Tuning a nanobody against cyanophage Pam3 gp18

The starting design is a 121-residue nanobody whose three binding loops, CDR1 to CDR3, sit against the target, a cyanophage baseplate Pam3 plug gp18 domain-containing protein. All structures and outcomes here are computed predictions, with no binding measured.

Target: MQSKKRLDGERMEAIKFNDANDIVTKVVLDNVQYRIRLTWNAVGEFWTLHLWDNDKKPLCCNLKIVPNFPLLMNHHRPGIPSGELIVLTDLEKITRSSFSNGAASLIYVTEAEFYGETV

Starting binder: ELQLVESGGGLVQAGGSLTVSCAASGSMNQIYRMGWSRQAPGKERELVAEIKMPDRTVYADTVKGRFTISRDNAKNTLYLQMNSLKPEDTAMYYCAATLLKDIFRKEYTYWGQGTQVTVSG

The two are predicted to dock like this:
């Protein structure tokens, strides 16, 4: 039961969102609470992600979601989680329904897992 | 589907230098880690050098200080600059990669067909 969406068959949990064009959810990343906002741009046909602290202070804005790309890689500074937010998918293009139908999953990868040495 | 094509192998004298290249059929921003492995006749394949996103490099002890891995994202090409070559560096050199979508895989998932490097003397 615990081995879905994992490297090496180990468990990794997707961050869950309601099926809507504009969604805010609370998440815990590295034992710190944040808020993630996902917005669907119907004209451009893409999702954007915004990261806020728990007090709704913006930390990163307007991160365009690109398949299988670390969204925080160019934004690390104090206050930002040290790991990476990644939307994992086999799709070439993420659609409005890709999160709700399970074709794409938003995953947090810790600093050790993403940037750490494999010793 | 990602394809990797190596080139630049050949015959070189001991103490010489050679650069091998690996052209990727897709954008480098989809590749989490990429590297060079080599296999000499009768030996197991061994990792020589690896570059991992964003630009972290690891080298086998036997090549440290002599070999340099690098990449050109605009050309979708990985390089291995080999200096101070020794006869024991003679091997088939393979380019390999793991995509970001396979980020938790321990093994490389895409491999080229290799380019031969022969060091004489």
């Amino acid at each position: 039961m615990q081995s879905k969406k994992r490297l090496d068959g180990e468990r990794m949990e997707a961050i869950k969102f309601n099926d809507a064009n504009d969604i805010v959810t609370k998440v815990v990343l590295d034992n710190v609470q944040y808020r993630i906002r996902l917005t669907w741009n119907a004209v451009g046909e893409f999702w954007t992600l915004h990261l806020w602290d728990n007090d709704k202070k913006p930390l990163c804005c307007n991160l365009k979601i690109v398949p299988n790309f670390p969204l925080l890689m160019n934004h690390h500074r104090p206050g930002i989680p040290s790991g990476e937010l990644i939307v994992l998918t086999d799709l070439e293009k993420i659609t409005r329904s890709s999160f709700s139908n399970g074709a794409a999953s938003l995953i947090y990868v810790t600093e050790a897992e993403f940037y750490g040495e494999t010793v | 589907e990602l394809q990797l094509v190596e080139s630049g192998g050949g015959l070189v004298q001991a103490g010489g230098s050679l650069t091998v290249s690996c052209a990727a059929s897709g954008s480098m921003n989809q590749i989490y880690r990429m590297g060079w492995s080599r296999q000499a006749p009768g030996k197991e394949r061994e990792l020589v050098a690896e570059i991992k996103m964003p630009d972290r490099t690891v080298y086998a002890d036997t090549v440290k200080g002599r070999f340099t891995i690098s990449r050109d994202n605009a050309k979708n090409t990985l390089y291995l600059q080999m200096n101070s070559l020794k006869p024991e560096d003679t091997a088939m050199y393979y380019c390999a990669a793991t995509l970001l979508k396979d980020i938790f895989r321990k093994e490389y998932t895409y491999w080229g067909q290799g380019t031969q490097v022969t060091v004489s003397g």

Numbering is sequential along each chain and follows no antibody scheme. Binder residues Tyr32, Met53, Leu100 and Ile103 gather around Phe114 on a target helix, while Met53 and Leu100 also reach the target loop around Pro70. Each variant makes a swap in the baseline, the best binder so far.

Q: Binder Lys106, in CDR3, has no lasting contact with the target. Would you expect Lys106Glu to loosen the binder's hold?

A: No, the predicted hold is about the same, and Lys106 stays. The glutamate touches target Lys4 and binder Phe104 reaches target Ile107, with no evident benefit.

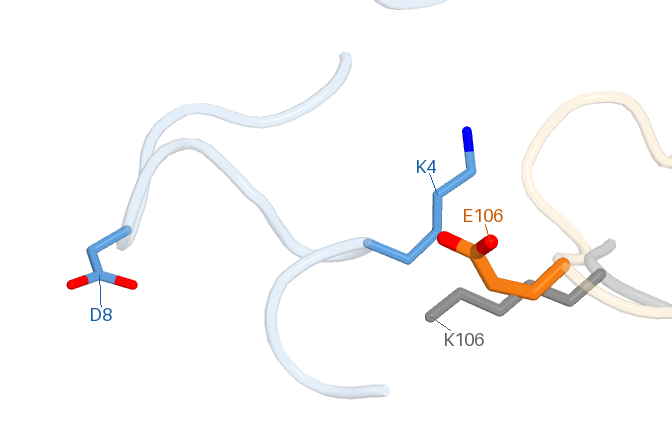
Lys106Glu, with the old side chain in gray, the new one in orange, and target Lys4 and Asp8 in blue. These views use one predicted model apiece and draw its polar contacts as dashes; the description keeps to bonds found in a majority of the models.

Q: Binder Lys52, in CDR2, hydrogen-bonds to the backbone of target Gly116. What does Lys52Trp do to the strength of the complex?

A: It weakens the modelled complex. Tryptophan rests against target Glu117 and binder Val58 meets target Val119, but these contacts probably cannot repay the lost hydrogen bond.

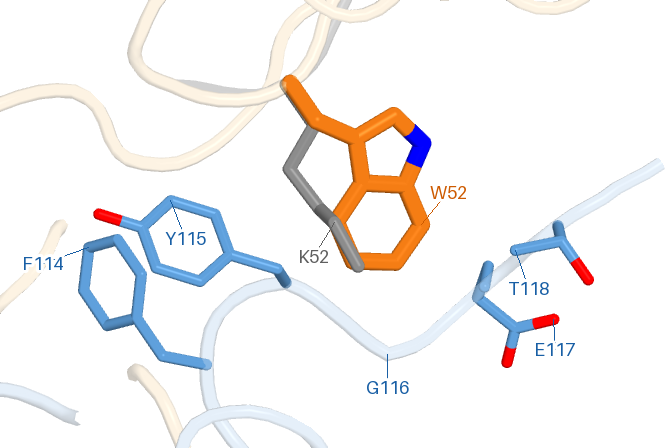
Lys52Trp beside target residues Phe114 through Thr118.

Q: Binder Phe104, in CDR3, lies against target Leu7, Met12, Val109 and Glu113. Is the Phe104Asn variant a stronger binder than the baseline, or a weaker one?

A: Neither; it is predicted to bind about equally, and Phe104 stays. Asparagine still touches target Leu7 and Met12, and binder Val58 reaches target Glu117. That a small polar residue can stand in suggests the ring adds little.

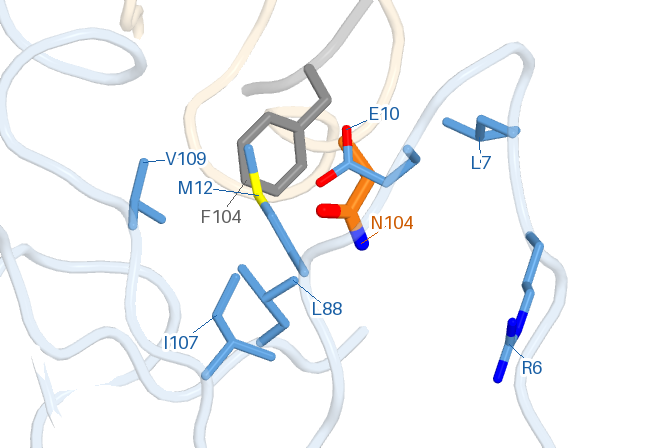
Phe104Asn among target residues including Leu7, Met12 and Val109.

Q: Binder Tyr32, in CDR1, leans on target Phe114 and hydrogen-bonds to its backbone. In which direction, if any, does Tyr32His move binding?

A: Upward: predicted binding improves, and this becomes the baseline. Histidine keeps both interactions, while binder Lys52, Val58 and Ile103 gain contacts with target Tyr115, Glu117 and Val109, respectively. The smaller ring may let the loops settle closer.

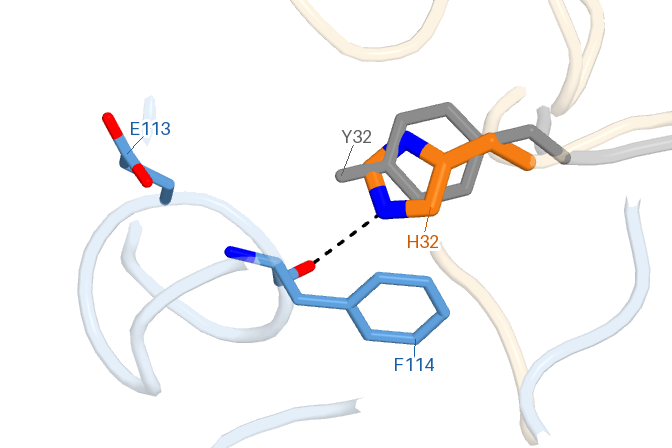
Tyr32His beside target Glu113 and Phe114.

Q: Binder Pro54, in CDR2, rests on target Tyr115. Would you expect Pro54Met to loosen the hold?

A: Yes, the modelled hold loosens. Methionine touches target Met73 as well as Tyr115, but binder Ile103 loses target Val109. Proline restricts the backbone, and that stiffness may matter more than extra reach.

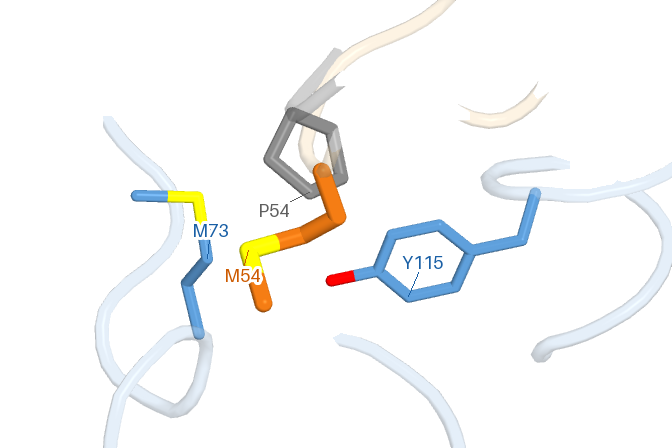
Pro54Met with target Met73 and Tyr115.

Q: Binder Phe104 now touches target Met12, Ile107, Val109 and Glu113. What does Phe104Met do to the strength of the complex?

A: Nothing notable in the prediction, so the baseline stands. Methionine meets target Asp8, Met12 and Ile107, apparently trading one set of nonpolar contacts for another of similar worth.

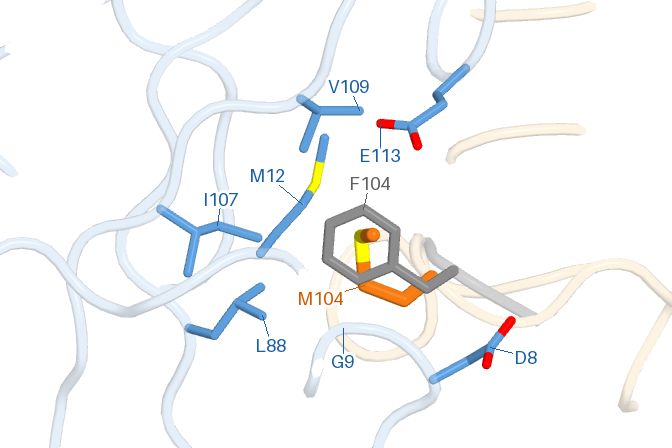
Phe104Met among target residues including Asp8, Met12 and Ile107.

Q: Binder Lys101, in CDR3, touches target Asn68 and forms a salt bridge with target Asp90. Does Lys101Gln make a stronger binder or a weaker one?

A: A weaker one, as computed. Glutamine only grazes target Asn68, Leu88, Thr89 and Asp90. Being neutral, it cannot pair charges with the aspartate, which likely explains the loss.

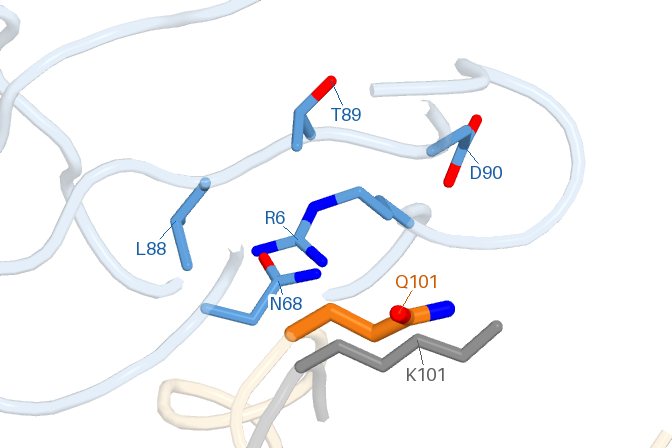
Lys101Gln near target Asn68, Leu88, Thr89 and Asp90.

Q: Binder Lys101 keeps its contacts with target Asn68 and Asp90 in the baseline. Which way, if any, does Lys101Asn move binding?

A: Downward: predicted binding deteriorates. Asparagine hydrogen-bonds to target Asp90 but loses Asn68. A short, neutral donor seems a poor substitute for a long, charged side chain.

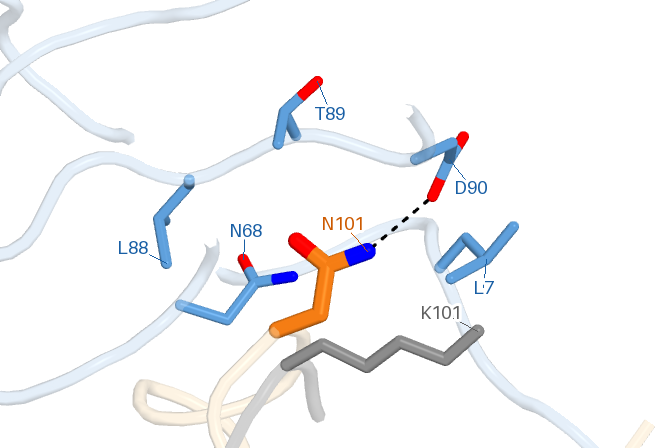
Lys101Asn near target Asn68, Thr89 and Asp90.

Q: Binder Phe104 still sits against target Met12, Ile107, Val109 and Glu113. Would you expect Phe104Glu to loosen the hold?

A: No, it tightens the predicted hold and joins the baseline. Glutamate touches target Arg11, Met12 and Leu88 and hydrogen-bonds to the Met12 backbone, while its own backbone bonds to target Arg6 and the Gly9 backbone. Binder Lys106 also gains hydrogen bonds with target Arg6 and Asp8. An acidic side chain plausibly suits this arginine-bearing loop and helps draw it against CDR3.

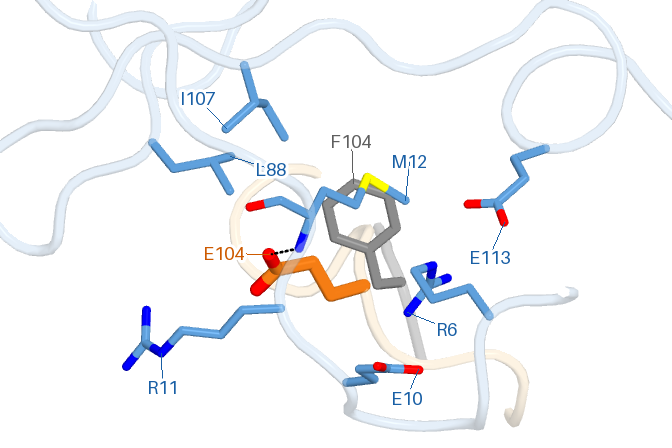
Phe104Glu among target residues including Arg6, Arg11, Met12 and Leu88.

Q: Binder His32 touches target Phe114 and hydrogen-bonds to its backbone. What does His32Met do to the strength of the complex?

A: It greatly weakens the modelled complex. Methionine still touches target Phe114, but the hydrogen bond is gone and the nanobody changes position. Binder Gln30 and Arg33 gain bonds to target Asp90 and Thr118, while binder Met53, Pro54 and Val58 lose target Met73, Tyr115 and Glu117, respectively. The bond that both tyrosine and histidine supply probably keeps the binder aligned.

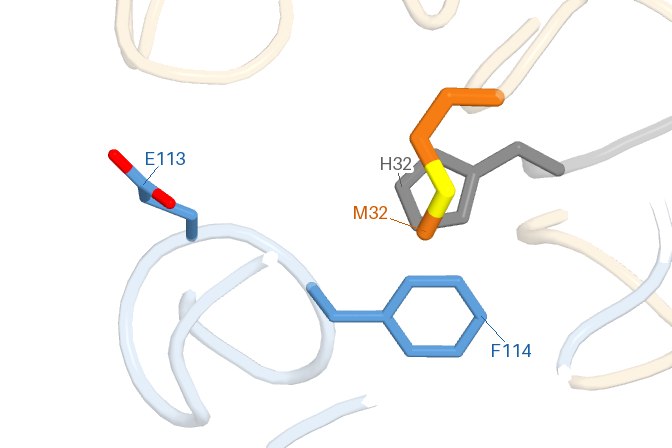
His32Met beside target Glu113 and Phe114.

Q: Binder Asn29, in CDR1, only brushes target Phe69. Is the Asn29Arg variant a stronger binder or a weaker one?

A: Neither; computed binding is about equal, and Asn29 stays. Arginine makes the same glancing contact, so this position seems peripheral.

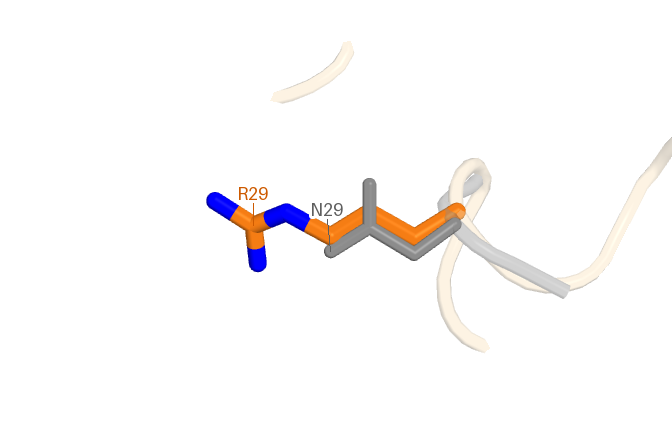
Asn29Arg, with no target residue near enough to draw.

Q: Binder Glu104 touches target Arg11, Met12 and Leu88 and hydrogen-bonds with target Arg6, Gly9 and Met12. In which direction, if any, does Glu104Tyr move binding?

A: Downward: modelled binding deteriorates. Tyrosine instead meets target Ile107 and bonds to the backbone of target Tyr108. Binder Lys106 loses target Arg6, and binder Ile103 loses target Leu88. The new bond apparently cannot replace the network around the glutamate.

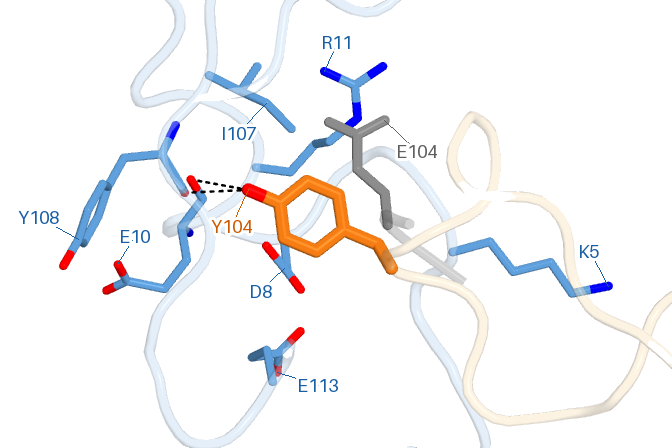
Glu104Tyr among target residues including Arg11, Ile107 and Tyr108.

Q: Binder Lys101 lies along target Asn68 and pairs with target Asp90. Would you expect Lys101Leu to loosen the hold?

A: Yes, it is predicted to loosen. Leucine touches target Asn68 and Thr89 but forms no salt bridge. Binder Glu104 and Lys106 also lose their bonds to target Arg6, and Glu104 leaves target Leu88. As with glutamine and asparagine, the missing charge is a likely cause.

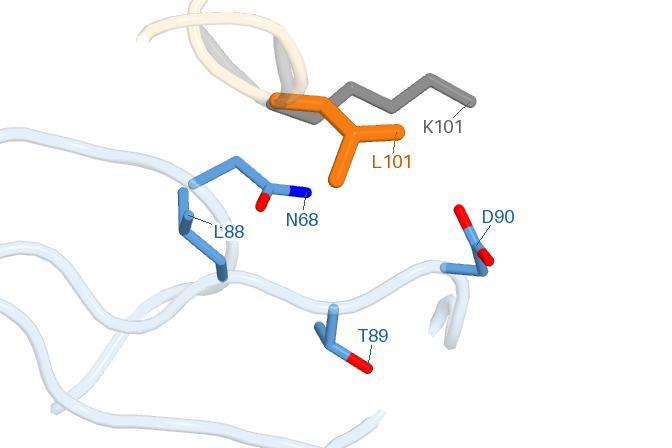
Lys101Leu near target Asn68, Leu88, Thr89 and Asp90.

Q: Binder Val58, in CDR2, touches target Glu117. What does Val58His do to the strength of the complex?

A: It strengthens the predicted complex and is carried forward. Histidine lies against target Gly116 and Glu117 and hydrogen-bonds to the backbone of target Tyr115. Binder Glu50 gains a bond to the target Thr118 backbone and binder Met53 reaches target Phe69, though binder Pro54 loses target Tyr115. The gain probably comes from engaging backbone groups that valine's side chain cannot bond to.

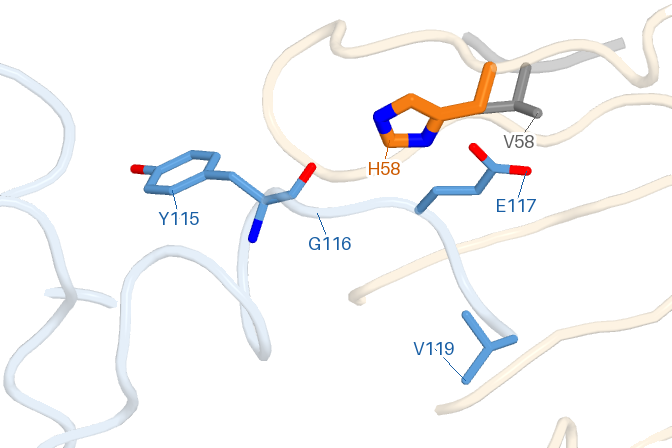
Val58His with target Tyr115, Gly116, Glu117 and Val119.

Q: Binder Ile103, in CDR3, nestles against target Leu88, Val109 and Phe114. Does Ile103Val give a stronger binder or a weaker one?

A: Neither; expected binding is much the same, and Ile103 stays. Valine keeps only target Phe114, and binder Glu104 loses target Leu88. Binder Lys101 regains its salt bridge with target Asp90, absent from the current baseline, which may offset those losses.

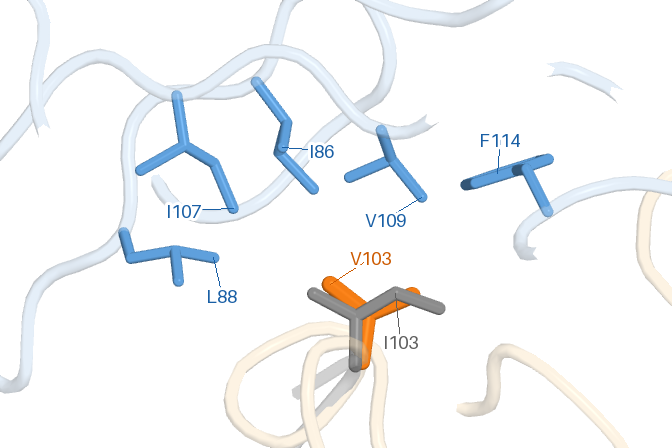
Ile103Val among target residues including Leu88, Val109 and Phe114.

Q: Binder Glu104 now forms a salt bridge with target Arg11, bonds to target Arg6 and Met12, and touches target Leu88. Which way, if any, does Glu104Phe move binding?

A: Downward: computed binding deteriorates. Phenylalanine touches only target Met12, supporting the idea that glutamate's charge and hydrogen bonds give it the advantage.

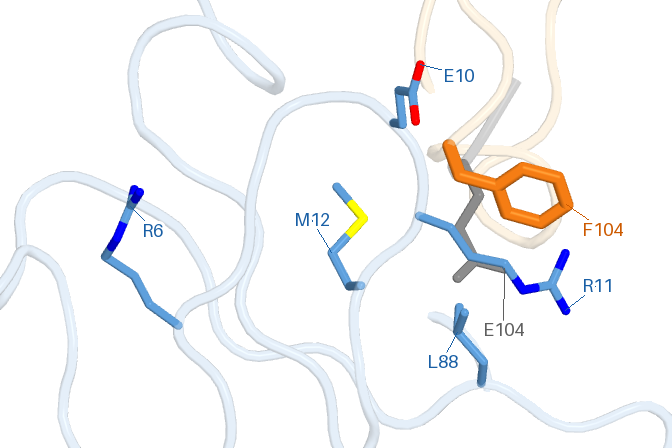
Glu104Phe with target Arg6, Glu10, Arg11, Met12 and Leu88.

Q: Binder Arg33, in CDR1, makes only faint contact with target Thr118. Would you expect Arg33Gly to loosen the hold?

A: Yes, the predicted hold loosens. Glycine makes no consistent contact. Target Tyr115 exchanges binder Lys52 for Pro54, and binder Lys106 gains a salt bridge with target Glu113. These contacts do not clearly explain the result; glycine may make the loop too flexible.

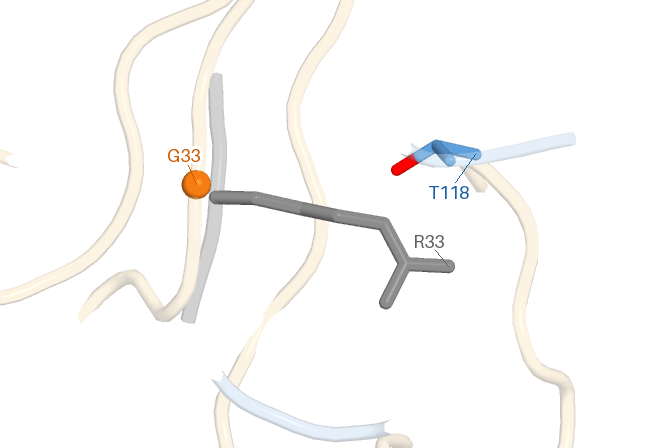
Arg33Gly near target Thr118.

The best design overall is Tyr32His + Val58His + Phe104Glu. It is predicted to bind far better than the start, and its interface is modelled with confidence.

Final binder: ELQLVESGGGLVQAGGSLTVSCAASGSMNQIHRMGWSRQAPGKERELVAEIKMPDRTHYADTVKGRFTISRDNAKNTLYLQMNSLKPEDTAMYYCAATLLKDIERKEYTYWGQGTQVTVSG

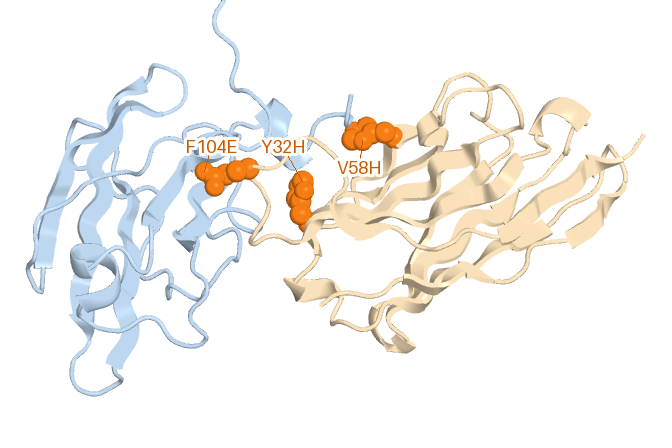
The whole final complex, with the target in pale blue, the binder in pale orange and the side chains that differ from the start as orange spheres.

Against this target, the predictions favor a nonpolar core flanked by hydrogen bonds to the target's backbone. Binder Met53, Leu100 and Ile103 cover target Phe114, with the first two also covering target Phe69 and Pro70. Valine serves about as well at binder position 103, while Met53 and Leu100 are never swapped, so their role is inferred from contacts alone.

Binder position 32 appears to need a side chain that bonds to the target Phe114 backbone, with histidine preferred over tyrosine. Histidine at binder position 58 makes a similar bond to target Tyr115. At binder position 104, glutamate is the best residue tried, engaging the target loop from Arg6 to Met12. Lysine is favored at binder position 101, near target Asp90, although their salt bridge is absent from the final model.

In the binder, the predictions argue against neutral replacements for Lys101, aromatic rings in place of Glu104, tryptophan at 52, methionine at 54 and glycine at 33. Above all, they favor keeping the hydrogen bond at position 32, whose loss accompanies the largest drop in predicted binding.